Side chains at the interface of a minibinder and an NlpC/P60 protein

The target is an NlpC/P60 domain-containing protein from Oscillospiraceae, possibly a single domain of it. The site spans its N-terminal tail and first helix, together with several loops and short strands. A 63-residue minibinder lies against it, with two helices joined by a loop.

Target sequence: MDVEITDAVRKNVTEIYTKTSGGGDTFSGGYLRGDGTSIELDISAFTDPTTKNNLDLVTYAENAWKNGWGYVWGTCGWVLTDSLFASKLAQYPDGVGNYEDFIRENWLDGRTTDCVGLIKGYGWLDTETMSIGYGINDMPDVGADQMYNNATVKGSMSTMPDNPGLAVWHEGHIGVYIGNGEVIEAMGTKYGVVKTQLSERSWTAWLQVPYINYISESEVTS

Starting binder: QNLSPEEKEKKFQEMMKQFEKFKEQFLEEIEELMGGTPLDKDERMEYEDKAFILFKKAYDAAQ

Predicted starting complex, target first:
């Protein structure tokens, strides 16, 4: 049966608009923000800092979430210095420029990422120098859709295994599944890195992130 | 009661096709309420999330 815009559905649309524009939000899932503020990269809970693997991708995403990383188009976990911010304003005058004051007030001097940048920043993390590089560890600088297209182990959400460190994707967006029906994603400029419920987001596919190893916790503890 | 993988996939794709149509209509209504102003990317994503929550609730009730 098709769900259509009827008079009853139209009333709900009007209520959503009124609550969203008025600052009250009755239909948004509770997007959970972490309350930390550290810009330090913490690998103390990594299972194996000498490789790139799904369990450490999860820990990395959890640390980004815990420390309240922000969102700026074209960033991948770097500290948003004045210089980097100016560069992104120039590169994305609409996507970054429309939110210049918000970004300056909320994200400046913290770490920021965009959706796929959360994953690329893990791939580009050099655990010997404790810095996030660019294009290192064989992980290419691709967008969310290209990462999905490049993945060789993937499927529709109807086939998704319950494996932490899978990515979940829909056109234009990607997040990190952390297990237990939860996702960490860099959602957008007003939200930064948030924790969400898998079932409440319109994901179309899952994938193993290319260029990282997929291991299980039993393999680690044996 | 237990669907085959093929039946689950077909049902999922049918649901997502319906959601995409619902989403387009939902966003058109929101833009009309805004006086025709196009949504920027962050606004669009926020309303798409709300569209999915509303859609899924109605879809599940209709099953």
């Amino acid at each position: 049966m098709d769900v259509e815009i009827t008079d009853a559905v139209r009333k709900n649309v009007t209520e959503i608009y009124t609550k969203t524009s008025g600052g009250g939000d009755t239909f948004s899932g509770g997007y959970l923000r972490g309350d930390g503020t550290s810009i330090e990269l913490d690998i103390s809970a990594f299972t194996d800092p000498t490789t790139k693997n799904n369990l450490d991708l999860v820990t990395y995403a959890e640390n980004a979430w815990k420390n309240g990383w922000g969102y700026v188009w074209g960033t991948c976990g770097w500290v948003l210095t004045d210089s980097l911010f100016a560069s992104k304003l120039a590169q994305y005058p609409d996507g970054v420029g429309n939110y210049e004051d918000f970004i300056r007030e909320n994200w400046l001097d913290g770490r920021t990422t965009d959706c796929v940048g959360l994953i690329k920043g893990y791939g580009w993390l050099d655990t010997e120098t404790m810095s996030i590089g660019y294009g290192i560890n064989d992980m290419p600088d691709v967008g969310a859709d290209q990462m999905y297209n490049n993945a060789t182990v993937k499927g529709s959400m109807s086939t998704m295994p319950d494996n932490p460190g899978l990515a979940v994707w829909h056109e234009g967006h990607i997040g990190v599944y952390i297990g237990n029906g939860e996702v960490i994603e860099a959602m957008g400029t007003k939200y930064g890195v948030v924790k969400t419920q898998l079932s409440e987001r319109s994901w179309t596919a899952w994938l193993q992130v290319p260029y990282i190893n997929y291991i299980s916790e039993s393999e680690v503890t044996s | 009661q237990n669907l085959s993988p093929e039946e689950k996939e077909k049902k999922f794709q049918e649901m997502m096709k319906q959601f995409e149509k619902f989403k387009e209509q939902f966003l058109e209504e929101i833009e009309e309420l805004m006086g025709g102003t196009p949504l920027d990317k962050d606004e669009r994503m926020e309303y798409e999330d709300k569209a999915f929550i509303l859609f899924k609730k109605a879809y599940d009730a209709a099953q």

All structures and binding effects here are computed, not measured, and may be mistaken. Every substitution is in the binder, and each variant is built on and compared with the template, the best design so far.

What does p.Met34Phe/p.Asp42Tyr/p.Glu46Met do across the two helices? Predicted affinity falls. Phe34 still touches target Tyr17, and Tyr42 keeps the hydrogen bonds to target Thr189. Met46, however, trades a salt bridge with target Lys190 and a hydrogen bond to target Tyr191 for packing on target Phe27, and binder Asp40 releases target Tyr99. These polar losses may be the cost, though no single substitution can be blamed.

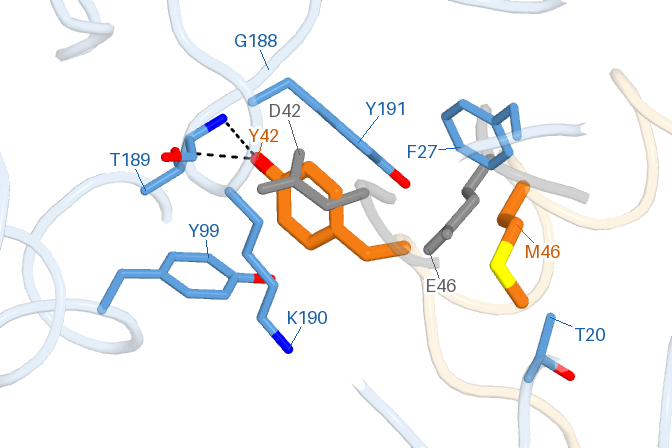
Substitutions p.Asp42Tyr/p.Glu46Met near target Tyr99, Thr189, Lys190 and Tyr191, with old side chains gray, new ones orange and target residues blue. Dashes in these pictures mark polar contacts in a single prediction; only those that persist from model to model count as bonds in the text.

How does p.Glu9Tyr, early in the first helix, compare? It scores far below the template. The glutamate hydrogen-bonds to target Ser156 and Ser158, whereas the tyrosine variant cannot be placed reliably. A carboxylate can accept bonds from both hydroxyls, which a bulky phenol probably cannot reproduce.

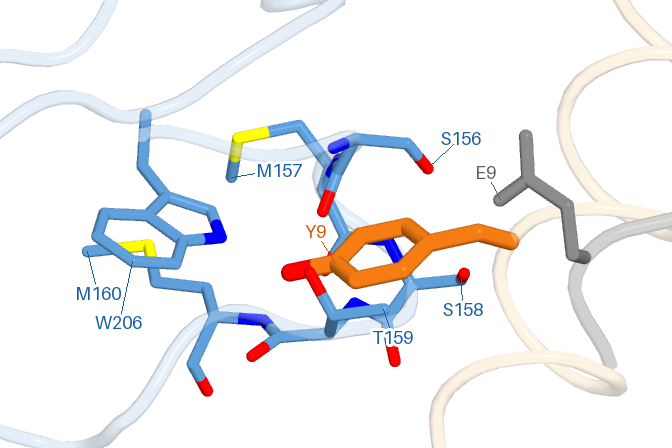
Substitution p.Glu9Tyr, laid onto the template's pose, near target Ser156, Met157 and Ser158.

What follows from p.Asp42Tyr/p.Phe52Ala/p.Ile53Met in the second helix? The variant is predicted to bind much worse, and its position on the target becomes uncertain. In the template, Asp42 bonds to target Thr189, Ile53 touches target Ser28, and Phe52 covers target Glu200, Arg201 and Ser202. Tyr42 has already appeared in an intact complex, so removing the Phe52 ring is a plausible cause, but it is not isolated here.

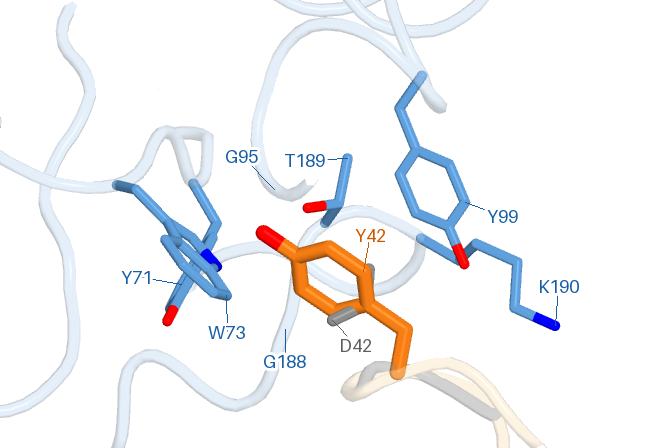
Substitution p.Asp42Tyr, laid onto the template's pose, near target Tyr99, Thr189 and Lys190.

What is the effect of p.Lys50Leu, midway along the second helix? Predicted affinity rises. Leucine gives up the lysine's hydrogen bond to target Thr20 and salt bridge with target Asp25, while keeping its packing on target Ile16 and Phe27. Those greasy neighbors may suit a hydrocarbon better than a charge that must shed water to approach them. Leu50 is carried forward.

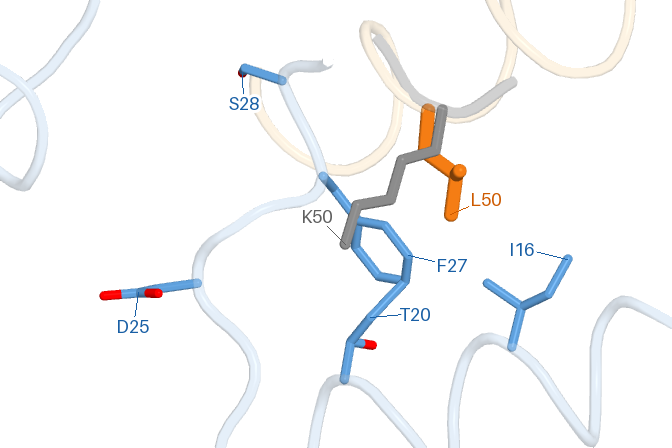
Substitution p.Lys50Leu among target Ile16, Thr20, Asp25 and Phe27.

How does the first helix respond to p.Phe12Tyr? The added hydroxyl is computed to be strongly unfavorable. Phe12 rests on target Met157, Ser158 and Thr204, and with tyrosine no dependable binding arrangement emerges. The ring may fit too snugly to accommodate an extra polar atom.

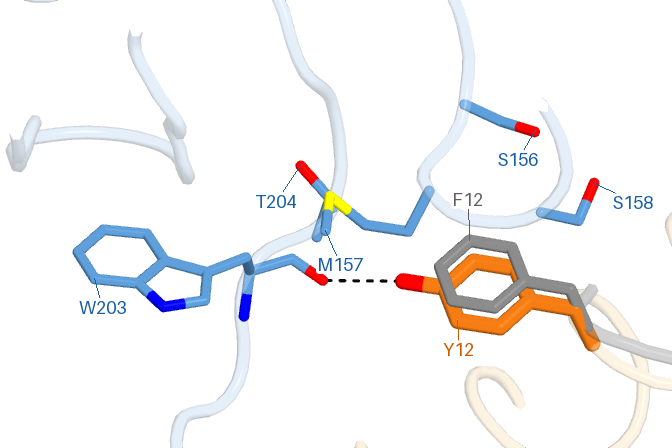
Substitution p.Phe12Tyr beside target Met157, Ser158 and Thr204.

What happens with p.Ile30Asp, late in the first helix? It is expected to reduce affinity. Isoleucine packs on target Val13 and Tyr17, but aspartate finds no lasting partner. The binder shifts, and its Leu33 and Met34 also leave target Tyr17. A short, charged side chain seems a poor match for this hydrophobic helix face.

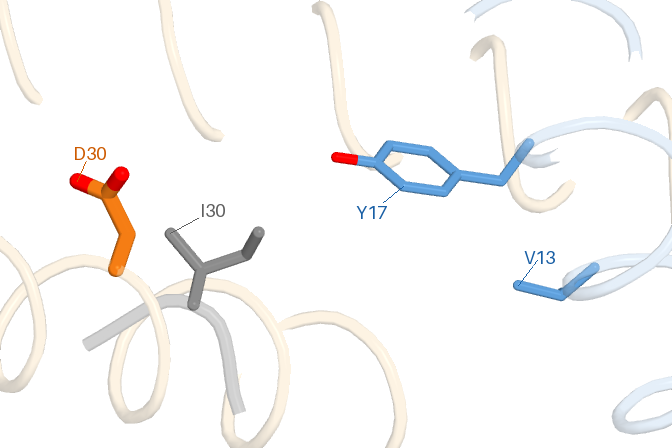
Substitution p.Ile30Asp opposite target Val13 and Tyr17.

Where does p.Ala58Leu, near the binder's C-terminus, leave the design? It scores about level with the template, which stays. Alanine only grazes target Val3, and leucine makes no persistent contact, so the added bulk apparently has nothing to fill.

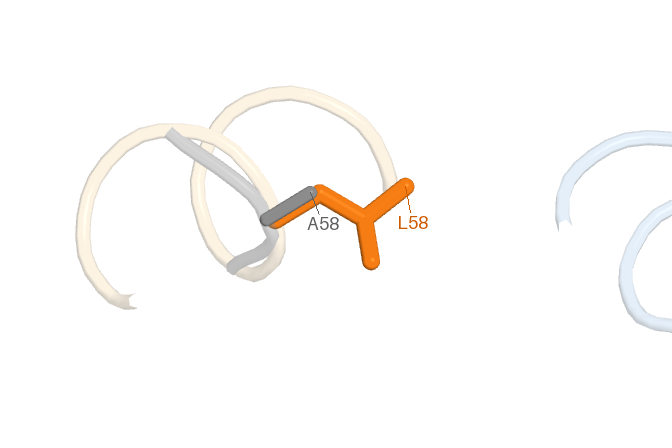
Substitution p.Ala58Leu, with no target residue close enough to be drawn.

What comes of p.Phe52His in the second helix? Predicted affinity falls steeply. Where phenylalanine lies across target Glu200, Arg201 and Ser202, histidine leaves the complex without a trustworthy model. Its smaller, more polar ring probably makes a poorer cover for this stretch.

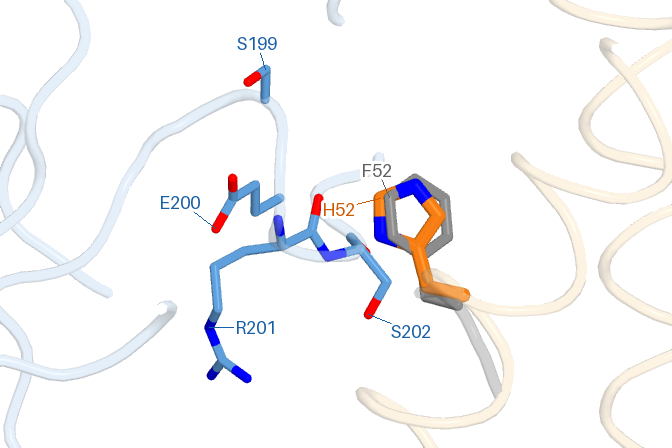
Substitution p.Phe52His beside target Glu200, Arg201 and Ser202.

How does p.Lys41Ile, at the start of the second helix, fare? The variant is predicted to bind worse. Both side chains pack on target Trp73, so the local contacts do not explain the result. Far away, binder Gln18 loses its hold on target Asp2 and the backbone of Val3, for no evident reason.

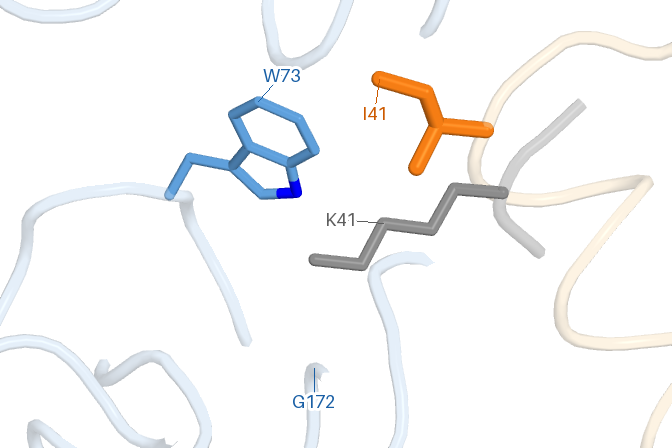
Substitution p.Lys41Ile near target Trp73 and Gly172.

What does p.Phe52Leu do at a position already visited? It scores far below the template, again with no credible placement of the binder. Leucine is hydrophobic, yet it does not replace the ring against target Glu200, Arg201 and Ser202. Together with the histidine result, this suggests a need for a broad, flat, nonpolar surface.

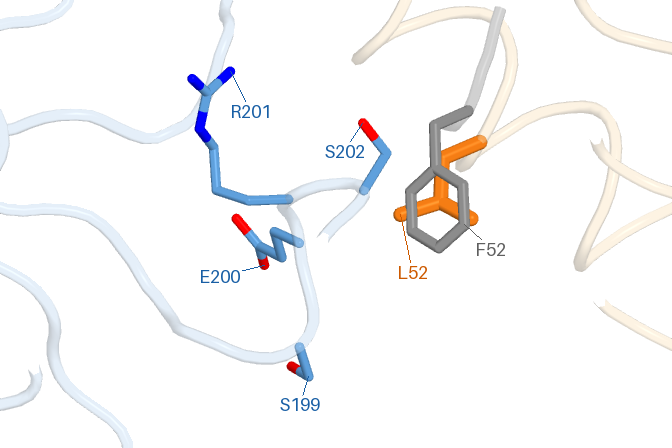
Substitution p.Phe52Leu beside target Glu200, Arg201 and Ser202.

What results from p.Asp40Thr/p.Asp49Glu/p.Phe52His, spanning the loop and second helix? The combination is computed to be highly unfavorable. His52 now hydrogen-bonds to target His170 and Ser202. Glu49 keeps the salt bridge with target Arg201 and reaches target His170, but approaches the like charge of target Glu185, while Thr40 loses the bond to target Tyr99. Since p.Phe52His is damaging alone, it probably contributes, and the new hydrogen bonds do not compensate.

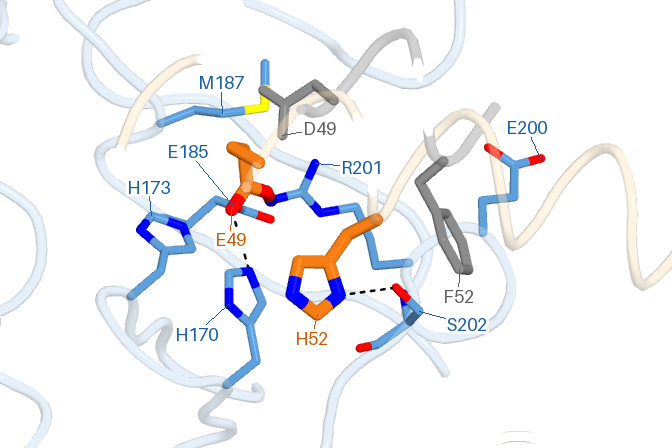
Substitutions p.Asp49Glu/p.Phe52His among target His170, Glu185, Arg201 and Ser202.

How does p.Asp49Leu, on its own in the second helix, compare? Predicted affinity is essentially unchanged, and the template stays. The salt bridge with target Arg201 gives way to packing on that residue and target Met187. Either the two interactions are worth about the same, or the charge pair adds little.

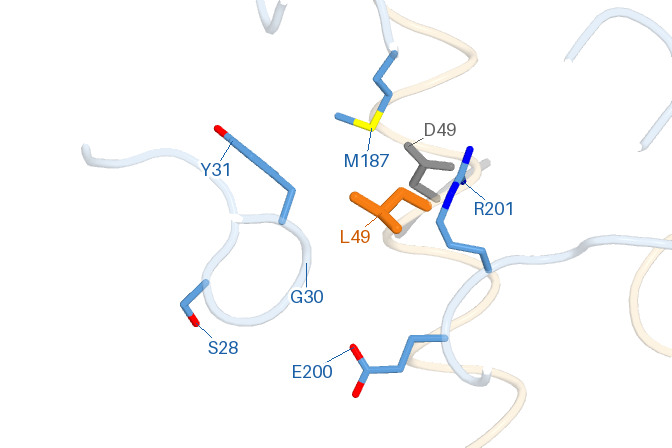
Substitution p.Asp49Leu near target Met187 and Arg201.

What about p.Asp49Ser at the same position? This substitution is expected to enhance affinity. Serine replaces the salt bridge with a hydrogen bond to target Arg201 and also touches target Phe27. A small hydroxyl may retain a polar link, which leucine cannot, at a lower cost of shedding water than aspartate pays. Ser49 joins Leu50 in the template.

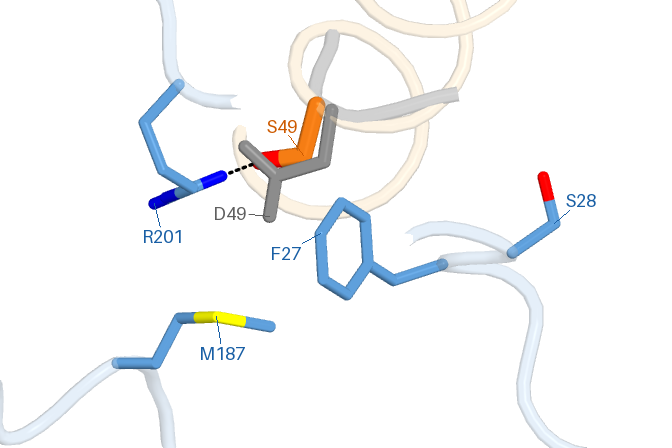
Substitution p.Asp49Ser between target Phe27 and Arg201.

What does p.Glu20Lys/p.Met34Asn/p.Ala62Gln do across the two helices? The variant is predicted to bind better. Met34 has no stable contact in this template, whereas Asn34 packs on and hydrogen-bonds to target Tyr17. Gln62 just brushes target Met1 and Val3, and binder position 20 stays off the interface. Binder Ile30 also regains target Val13. The asparagine bond is an attractive explanation, but the credit cannot be divided. All three substitutions are carried forward.

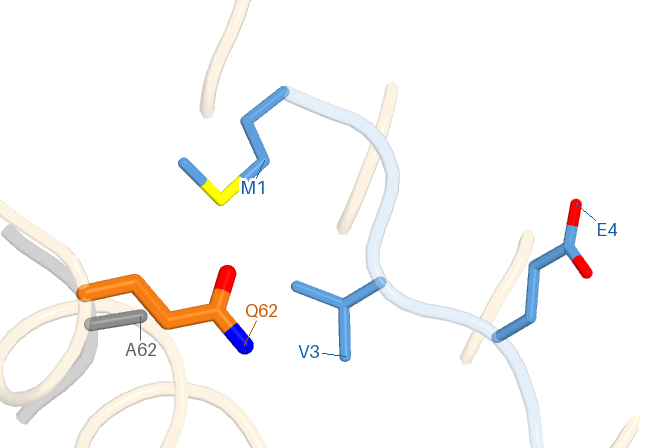
Substitution p.Ala62Gln near target Met1, Val3 and Glu4.

How does the design respond to p.Glu9Gly/p.Phe12Glu/p.Met45Ala? Predicted affinity falls sharply. Gly9 cannot hydrogen-bond to target Ser156 and Ser158, Glu12 scarcely reaches target Met157, and Ala45 loses the methionine's packing on target His170 and His173. Each removes an interaction, so their shares are unknown, although the outcome agrees with the earlier sensitivity of binder positions 9 and 12.

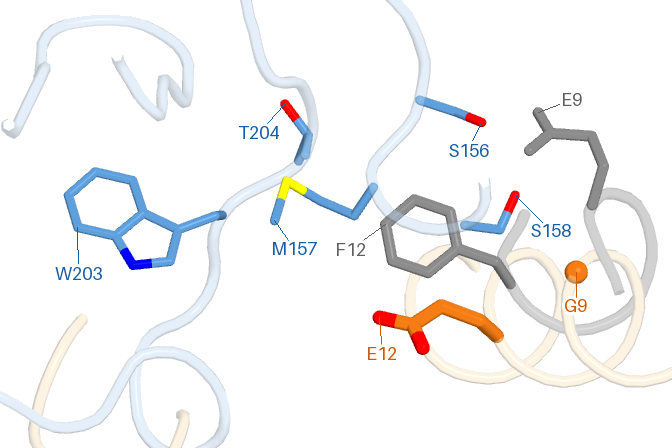
Substitutions p.Glu9Gly/p.Phe12Glu beside target Ser156, Met157, Ser158 and Thr204.

What is the outcome of p.Phe22Trp/p.Leu33Met/p.Tyr47Phe? It scores below the template. Trp22 extends its packing from target Val9 to Val3, Glu4 and Ile5, while Met33 exchanges target Val13 for Thr14 and stays on Tyr17. Phe47 lacks the hydroxyl and loses the hydrogen bond to target Thr20. That loss may matter, though it is not tested alone, and the broader tryptophan contact does not bring a net gain.

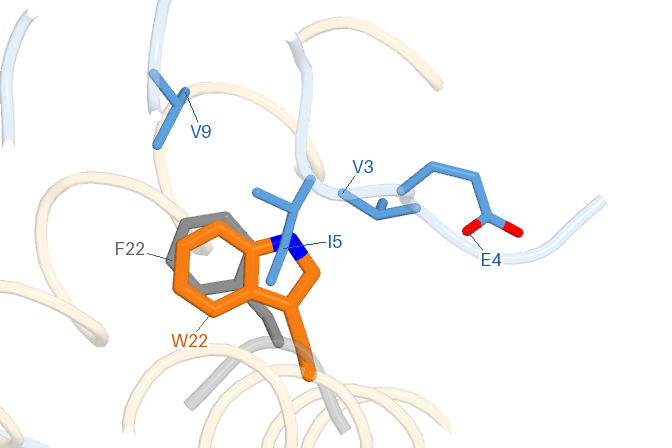
Substitution p.Phe22Trp near target Val3, Glu4, Ile5 and Val9.

The best design overall carries p.Glu20Lys/p.Met34Asn/p.Asp49Ser/p.Lys50Leu/p.Ala62Gln. It is predicted to bind far better than the starting design, with a confidently modelled interface.

Final binder: QNLSPEEKEKKFQEMMKQFKKFKEQFLEEIEELNGGTPLDKDERMEYESLAFILFKKAYDAQQ

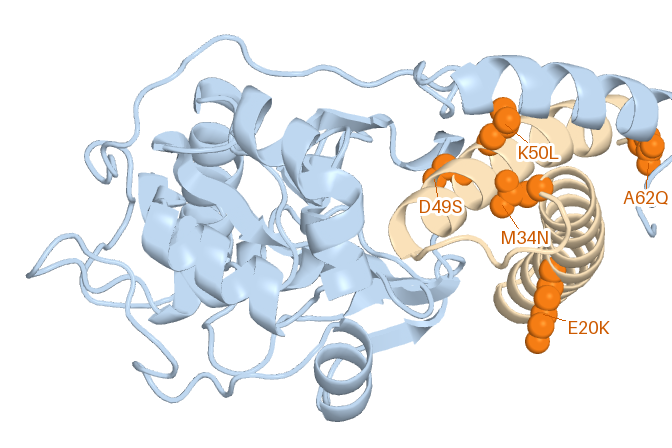
The whole final complex, with the target pale blue, the binder pale orange and side chains that differ from the start as orange spheres.

The predictions favor a binder that keeps phenylalanine at position 12, against target Met157 and Thr204, and at position 52, across target Glu200 to Ser202. They also favor binder Glu9 facing target Ser156 and Ser158, a hydrophobic residue such as Ile30 against target Val13 and Tyr17, and lysine over isoleucine at binder position 41. Near target Ile16 and Phe27, neutral side chains are preferred: leucine at binder position 50, and a small serine at 49 that still bonds to target Arg201.

Support is less direct, coming only from combined substitutions, for binder Asn34 on target Tyr17, Met45 on target His170 and His173, Glu46 on target Lys190 and Tyr191, and Tyr47 on target Thr20. The predictions argue against even modest changes to binder Phe12 or Phe52, a bulky ring at position 9, and an acidic residue at position 30. Extra bulk at binder position 58 earns nothing, and a salt bridge need not be preserved where a neutral side chain suits the surroundings better.